Designing a nanobody against a receptor protein-tyrosine kinase

The target is a receptor protein-tyrosine kinase from a jawed vertebrate, possibly a single domain of it: LPTSVGGACVLPCLPAFINDPIFQLQGGKIPIRWTAPEAIAYRKFTSASDVWSYGVVMWEVMSYGERPYWDMSNQDVIKAIDEGYRLPPPMDCPVALHQLMLDCWQRERADRPKFGQIVNMLDKLIRNPNTLKRTGGETAV

The starting binder is a nanobody (VHH): QLQLVESGGGLVQAGGSMRLSCAASRNIELLIMGWHRQAPGKQRELVAKIFLRIIDYADSVKGRFTISRDNTKNTVYLQMNSLKVEDTAVYYCAAWDFDDNEDYWGQGTQVTVSS

Predicted structure:
């Protein structure tokens, strides 16, 4: 961050968002498709908003690198998320894993799992591969 | 490229109410809109902001001030109730557009609360 030098700090340089390393690496642009709605609104990343972003990354991995929300504009994505839209299960994605993604995308940040809970849930899925039911894909939109 | 024009400021007695308006030159539906204020000798502070369904208030105004908007009129409002002398400040409308990463500010409107 350009630090606040001599009281010349303007509102866009508030530490909560401007000092975030991801914000700096993107030239100050928010990666809209990966960013929780409140993180956009507050221009501030938290562990709860990072959980949302992690959910989107899980979706990407399970989709073999598909772009989240495909060719929707950032504006359409923001509006769809606000209206309740969430990414569908990737093809062949275990139902339990897509449910974990949906939990990461709860509107209320207090309702999202913590990273420790996510790790525990993923560990359970890895240890019990026969419980991974693959019903995704045939109904994905 | 975005112009913001505040109106509605003025003199009001403590305990009174006032409504500020901010007219924008284009659609505000997907902008972060907000109100800031700056009292004499103090730093500018956030009062309220609104983005889609997300609304945030400074602790000092919670329960007294309400931000709202009318997307059909490209206008954001700040309803200020139970006004206190310490609410005296110049109030600025602000907007942030995530597409161009630019902050936009109005010229400010004076609110003076008399005891």
């Amino acid at each position: 961050l350009p630090t606040s030098v001599g009281g010349a700090c303007v509102l866009p340089c508030l530490p909560a968002f401007i000092n975030d390393p991801i914000f700096q690496l993107q030239g100050g642009k928010i990666p809209i498709r990966w960013t929780a709605p409140e993180a956009i609104a507050y221009r501030k990343f938290t562990s709860a908003s990072d959980v949302w972003s992690y959910g989107v990354v899980m979706w990407e991995v399970m989709s073999y690198g598909e772009r989240p929300y495909w060719d929707m504009s950032n504006q359409d994505v923001i509006k769809a998320i606000d209206e309740g839209y969430r990414l569908p299960p990737p093809m062949d994605c275990p139902v339990a894993l897509h449910q974990l993604m949906l939990d990461c995308w709860q509107r209320e940040r207090a309702d999202r799992p913590k990273f420790g809970q996510i790790v525990n849930m993923l560990d359970k899925l890895i240890r019990n591969p026969n419980t991974l039911k693959r019903t995704g894909g045939e109904t994905a939109v | 490229q975005l112009q913001l024009v505040e109106s509605g400021g003025g003199l009001v007695q403590a305990g009174g109410s006032m409504r500020l308006s901010c007219a924008a030159s284009r659609n505000i539906e997907l902008l972060i809109m907000g109100w800031h204020r700056q009292a004499p000798g103090k730093q500018r502070e956030l009062v309220a902001k609104i983005f889609l369904r997300i609304i945030d208030y400074a602790d000092s105004v919670k329960g007294r001030f309400t931000i709202s908007r009318d997307n059909t009129k490209n206008t954001v409002y700040l309803q200020m109730n139970s006004l206190k002398v310490e609410d005296t400040a110049v109030y600025y409308c602000a907007a942030w557009d995530f597409d161009d990463n630019e902050d936009y500010w109005g010229q400010g409107t004076q609110v003076t609360v008399s005891s």

The site is mostly helical. One stretch of the target offers P37, E38, I40, A41 and Y42, followed by R43 on a loop. Another offers polar N74 and Q75, hydrophobic I78, and charged K79 and D82. Target G28, I32, S73 and R107 complete the surface. Numbering runs sequentially along each chain and follows no antibody scheme. Every structure and outcome here is a computed prediction, with no laboratory measurement behind it.

Following L52G+D103G, in the binding loops CDR2 and CDR3, the binder is predicted to bind more weakly than the starting design, which remains the running best. Glycine removes both side chains and loosens the backbone, which may be costly. Neither design settles into a reliable placement on the target, however, so no lost contact can be blamed.

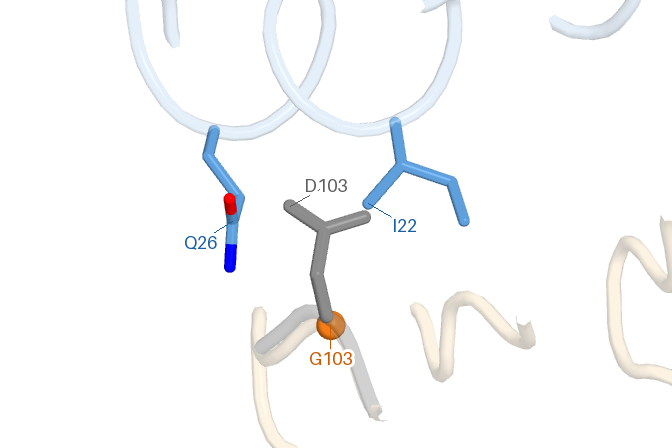
D103G near target I22 and Q26, with the old binder laid onto the new pose; the old side chain is gray, the new one orange and the target's residues blue. The close-ups each come from a single predicted structure, whose polar contacts are dashed; the discussion ignores those that don't recur across predictions.

The binder bearing I32D+F51L is expected to stick to the target less well than the running best. It puts a charge in place of a hydrophobic CDR1 residue and trims an aromatic one in CDR2. Its placement is uncertain, and the effects of the mutations cannot be separated.

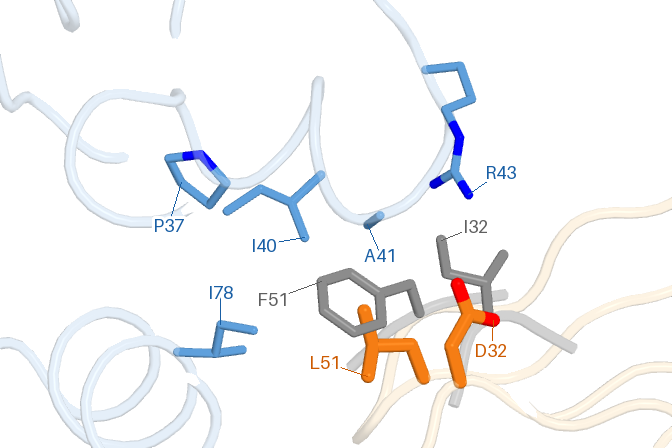
I32D+F51L with target P37, I40, A41, R43 and I78.

D56W+F98W pushes predicted binding downward. Tryptophans in CDR2 and CDR3 offer more surface to bury, but bulk helps only where it fits, and this mutant finds no definite way to sit on the target.

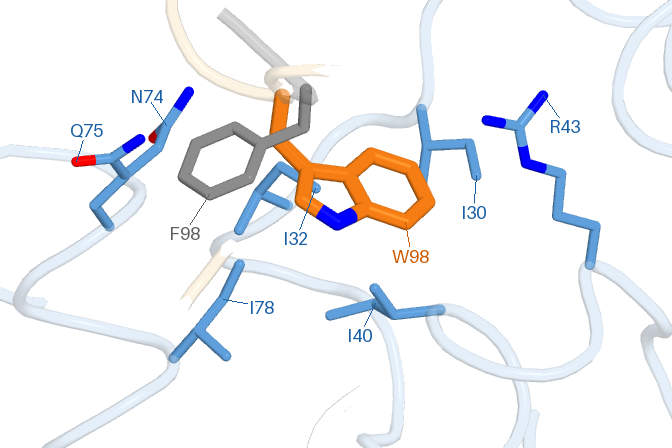
F98W with target I30, I32, I40, R43, N74, Q75 and I78.

Bearing D103E, the binder holds the target with about the same predicted strength. The CDR3 side chain keeps its charge and grows by one methylene group. The placement stays unresolved, and the mutation is not kept.

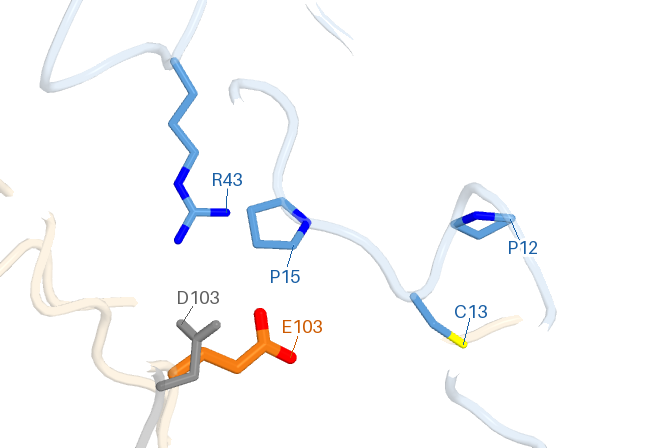
D103E with target P12, C13, P15 and R43.

The binder with L52M+N101Y underperforms the running best in the predictions. It has a more flexible hydrophobic chain in CDR2 and a new aromatic ring in CDR3, but no trustworthy contacts are available to explain the loss.

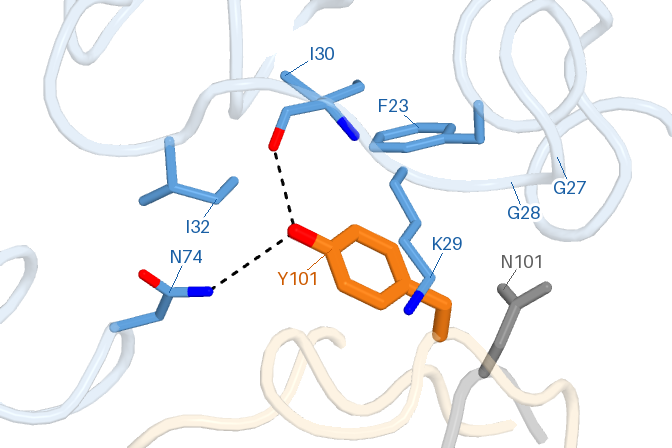
N101Y with target F23, G28, K29, I32 and N74.

Following L30V+I32L, both in CDR1, the binder is predicted to bind far more strongly and becomes the running best. It now has a defined position: binder V30 rests against target Q75 and K79, and binder L32 against target R43. These long polar side chains have carbon stems against which a hydrophobic residue can pack. Both mutations preserve hydrophobic character, so better shape fit is a plausible cause, though neither can take the credit alone.

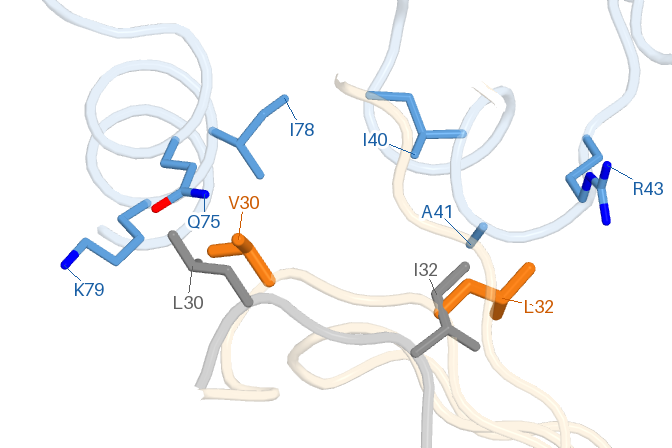
L30V+I32L with target I40, A41, R43, Q75, I78 and K79.

The binder bearing D56E+D103E is modelled as sticking less well than this new running best. Binder E56 lies against target Y42 as D56 did, but E103 gives up the salt bridge that D103 made with target R43. The binder shifts, bringing its V30 to target I78 and letting its F98 and D99 hydrogen-bond with target N74. Meanwhile binder K49 leaves target Y42, and binder W96 leaves target I40 and R43. The losses apparently outweigh the gains.

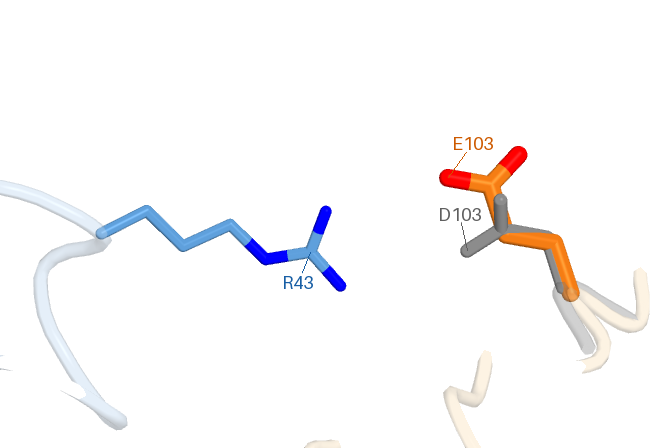
D103E with target R43, the old binder laid onto the new pose.

F98D+D99T, in CDR3, pushes computed binding downward. Binder F98 lay among target I32, N74, Q75 and I78, whereas D98 reaches only I32. Binder D99 hydrogen-bonded to target N74, whereas T99 just grazes N74 and Q75. A shift brings binder V30 to target I78 and binder N101 to target K29, which seems too little to repay the missing ring and hydrogen bond.

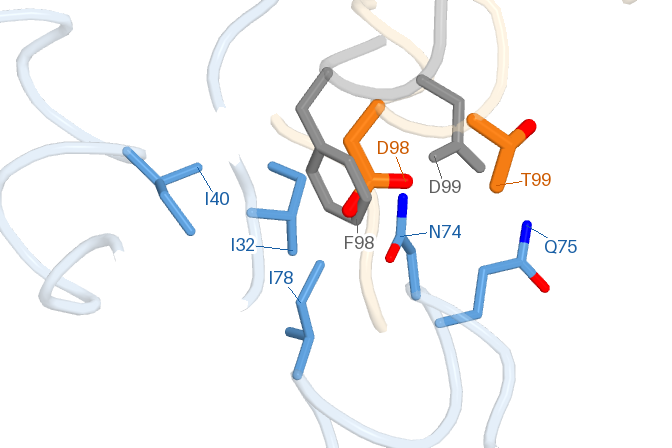
F98D+D99T with target I32, I40, N74, Q75 and I78.

Bearing F98L alone, the binder is predicted to bind far less strongly. With the ring gone from target I32, N74, Q75 and I78, it can no longer be placed reliably. Leucine is hydrophobic too, so that property alone appears insufficient. The contacts do not explain why the preceding aspartate mutant suffers less.

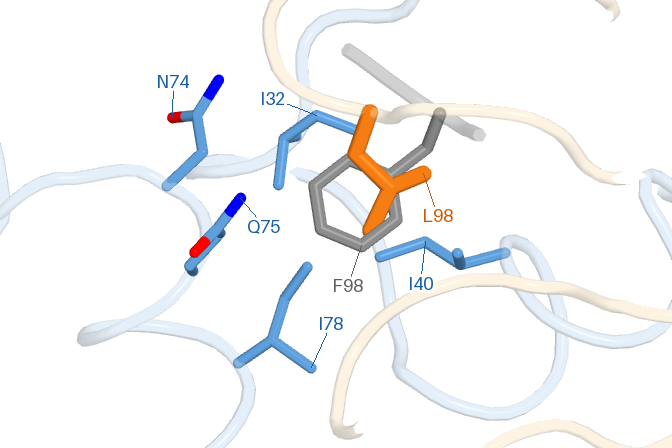
F98L with target I32, I40, N74, Q75 and I78.

The binder with F98H falls short of the running best in predicted binding. Histidine touches the same target residues as phenylalanine, suggesting that a flat ring suits this spot. Yet the binder moves: its V30 trades target K79 for I78, and its W96 loses target I40. A smaller, more polar ring may be a poorer partner for the target's isoleucines.

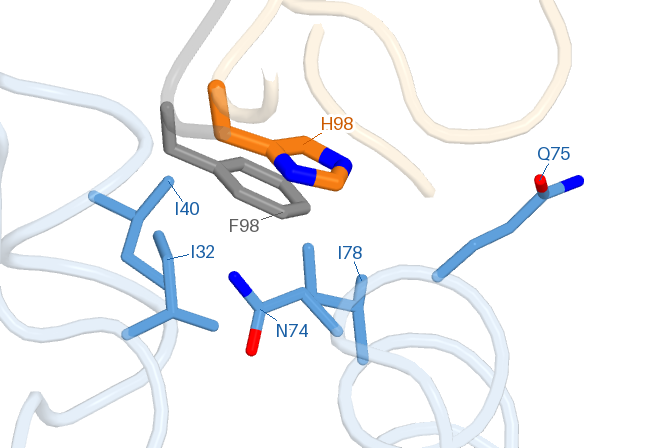
F98H with target I32, I40, N74, Q75 and I78.

Following V30N, the binder is expected to bind far more weakly. Valine packed against target Q75 and K79, while the asparagine mutant has no dependable placement. The side chains are similar in size, so the likely problem is exchanging a branched hydrocarbon for an amide that is costly to remove from water.

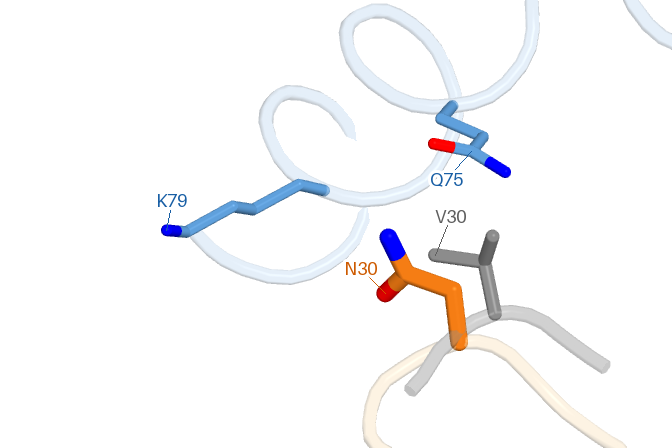
V30N with target Q75 and K79.

The binder bearing F51L+D103E is predicted to stick better than the running best, and both mutations are carried forward. Binder L51 keeps the contacts F51 had with target A41 and I78 but drops I40, and the salt bridge from position 103 to target R43 disappears. As the binder resettles, its V30 reaches target I78, its K49 hydrogen-bonds to the backbone of target Y42, and its D97 hydrogen-bonds to target Q75. Binder W96 stops packing against target I40, and binder F98 against target N74 and Q75.

The smaller leucine may permit this new seating, but no mutant isolates it. Each of these mutations appeared earlier in a losing pair, so a pair's result is a poor verdict on either member.

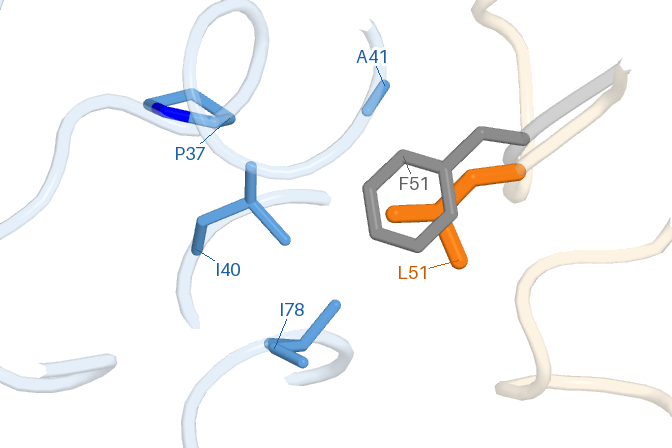
F51L with target P37, I40, A41 and I78.

V30H+D99H pushes predicted binding sharply downward, leaving the binder's position undefined. Binder V30 had nestled against target Q75, I78 and K79, while binder D99 hydrogen-bonded to the backbone of target N74 and Q75. Histidine may crowd the first spot, or replace the carboxylate poorly at the second, or both.

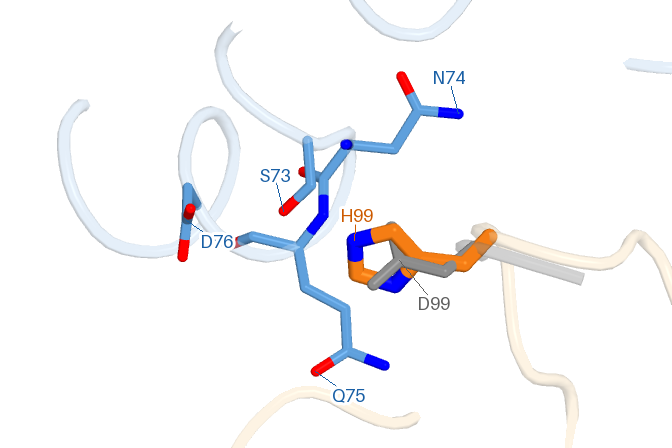
D99H with target S73, N74, Q75 and D76, the mutant laid onto the earlier design's pose.

Bearing I54M, in CDR2, the binder is predicted to bind more strongly and becomes the running best. Methionine keeps the isoleucine's contacts with target P37, A41 and Y42 and drops the one with E38, while binder R53 stops packing against target R107. No new contact explains the gain. An unbranched chain may follow this nonpolar patch better, or repulsion between the arginines may ease.

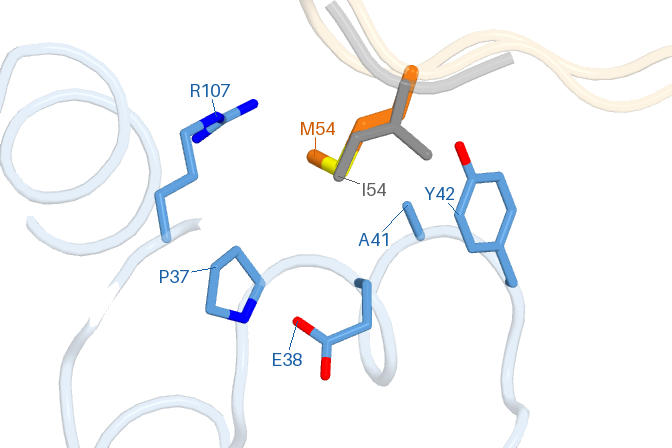
I54M with target P37, E38, A41, Y42 and R107.

The binder with L52I+W96K underperforms the running best by a wide predicted margin. Binder residue 52 keeps target D82 but trades hydrophobic I78 for K79. Binder W96 lay against target G28, whereas K96 touches target F23. In the shifted complex, binder F98 regains target Q75, but binder V30 loses target I78 and binder D97 loses its hydrogen bond to Q75. Poorer coverage of I78 and removal of a broad ring from the glycine could both contribute.

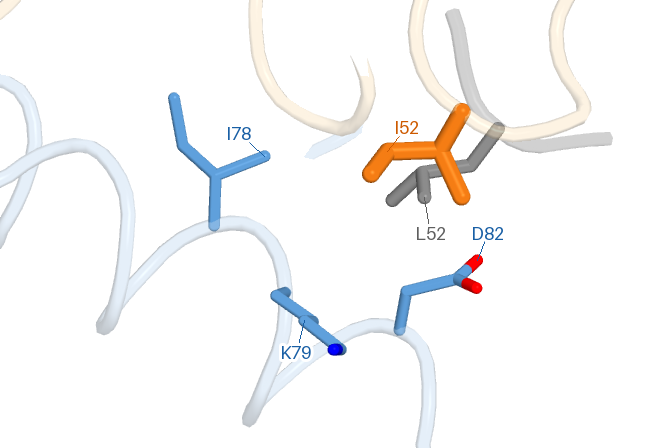
L52I with target I78, K79 and D82.

The best design overall carries L30V+I32L+F51L+I54M+D103E, has a confidently modelled interface, and is predicted to bind far better than the start: QLQLVESGGGLVQAGGSMRLSCAASRNIEVLLMGWHRQAPGKQRELVAKILLRMIDYADSVKGRFTISRDNTKNTVYLQMNSLKVEDTAVYYCAAWDFDDNEEYWGQGTQVTVSS

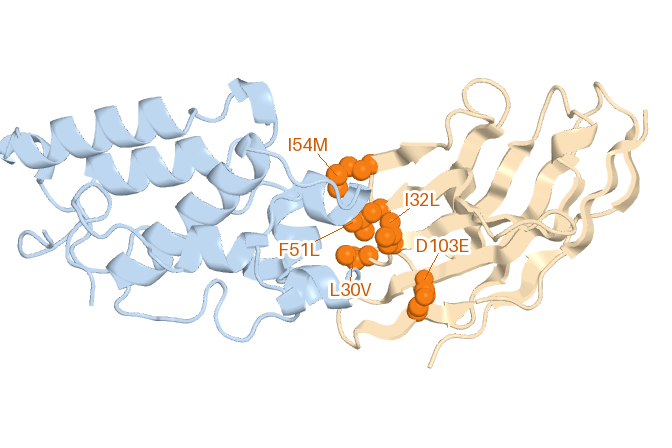
The whole final complex, with the target pale blue, the binder pale orange and the side chains that differ from the start as orange spheres.

Against this target, the predictions favor hydrophobic cover for target I78, supplied by binder V30, L51, L52 and F98. The clearest preferences are a small nonpolar side chain at binder position 30, a phenyl ring at 98, and methionine at 54 over target P37, A41 and Y42. The binder's leucines at 32, 51 and 52 and its tryptophan at 96 are supported only by paired mutations.

Polar contacts surround this core. Binder E29 and R53 form salt bridges with target K79 and D82, respectively, binder D97 hydrogen-bonds to target Q75, and binder D99 to the backbone of target N74 and Q75, though none of these is tested alone. A salt bridge to target R43 appears dispensable. The predictions argue against asparagine at binder position 30, against replacing F98 even with leucine or histidine, and against disturbing V30 and D99, or L52 and W96, together.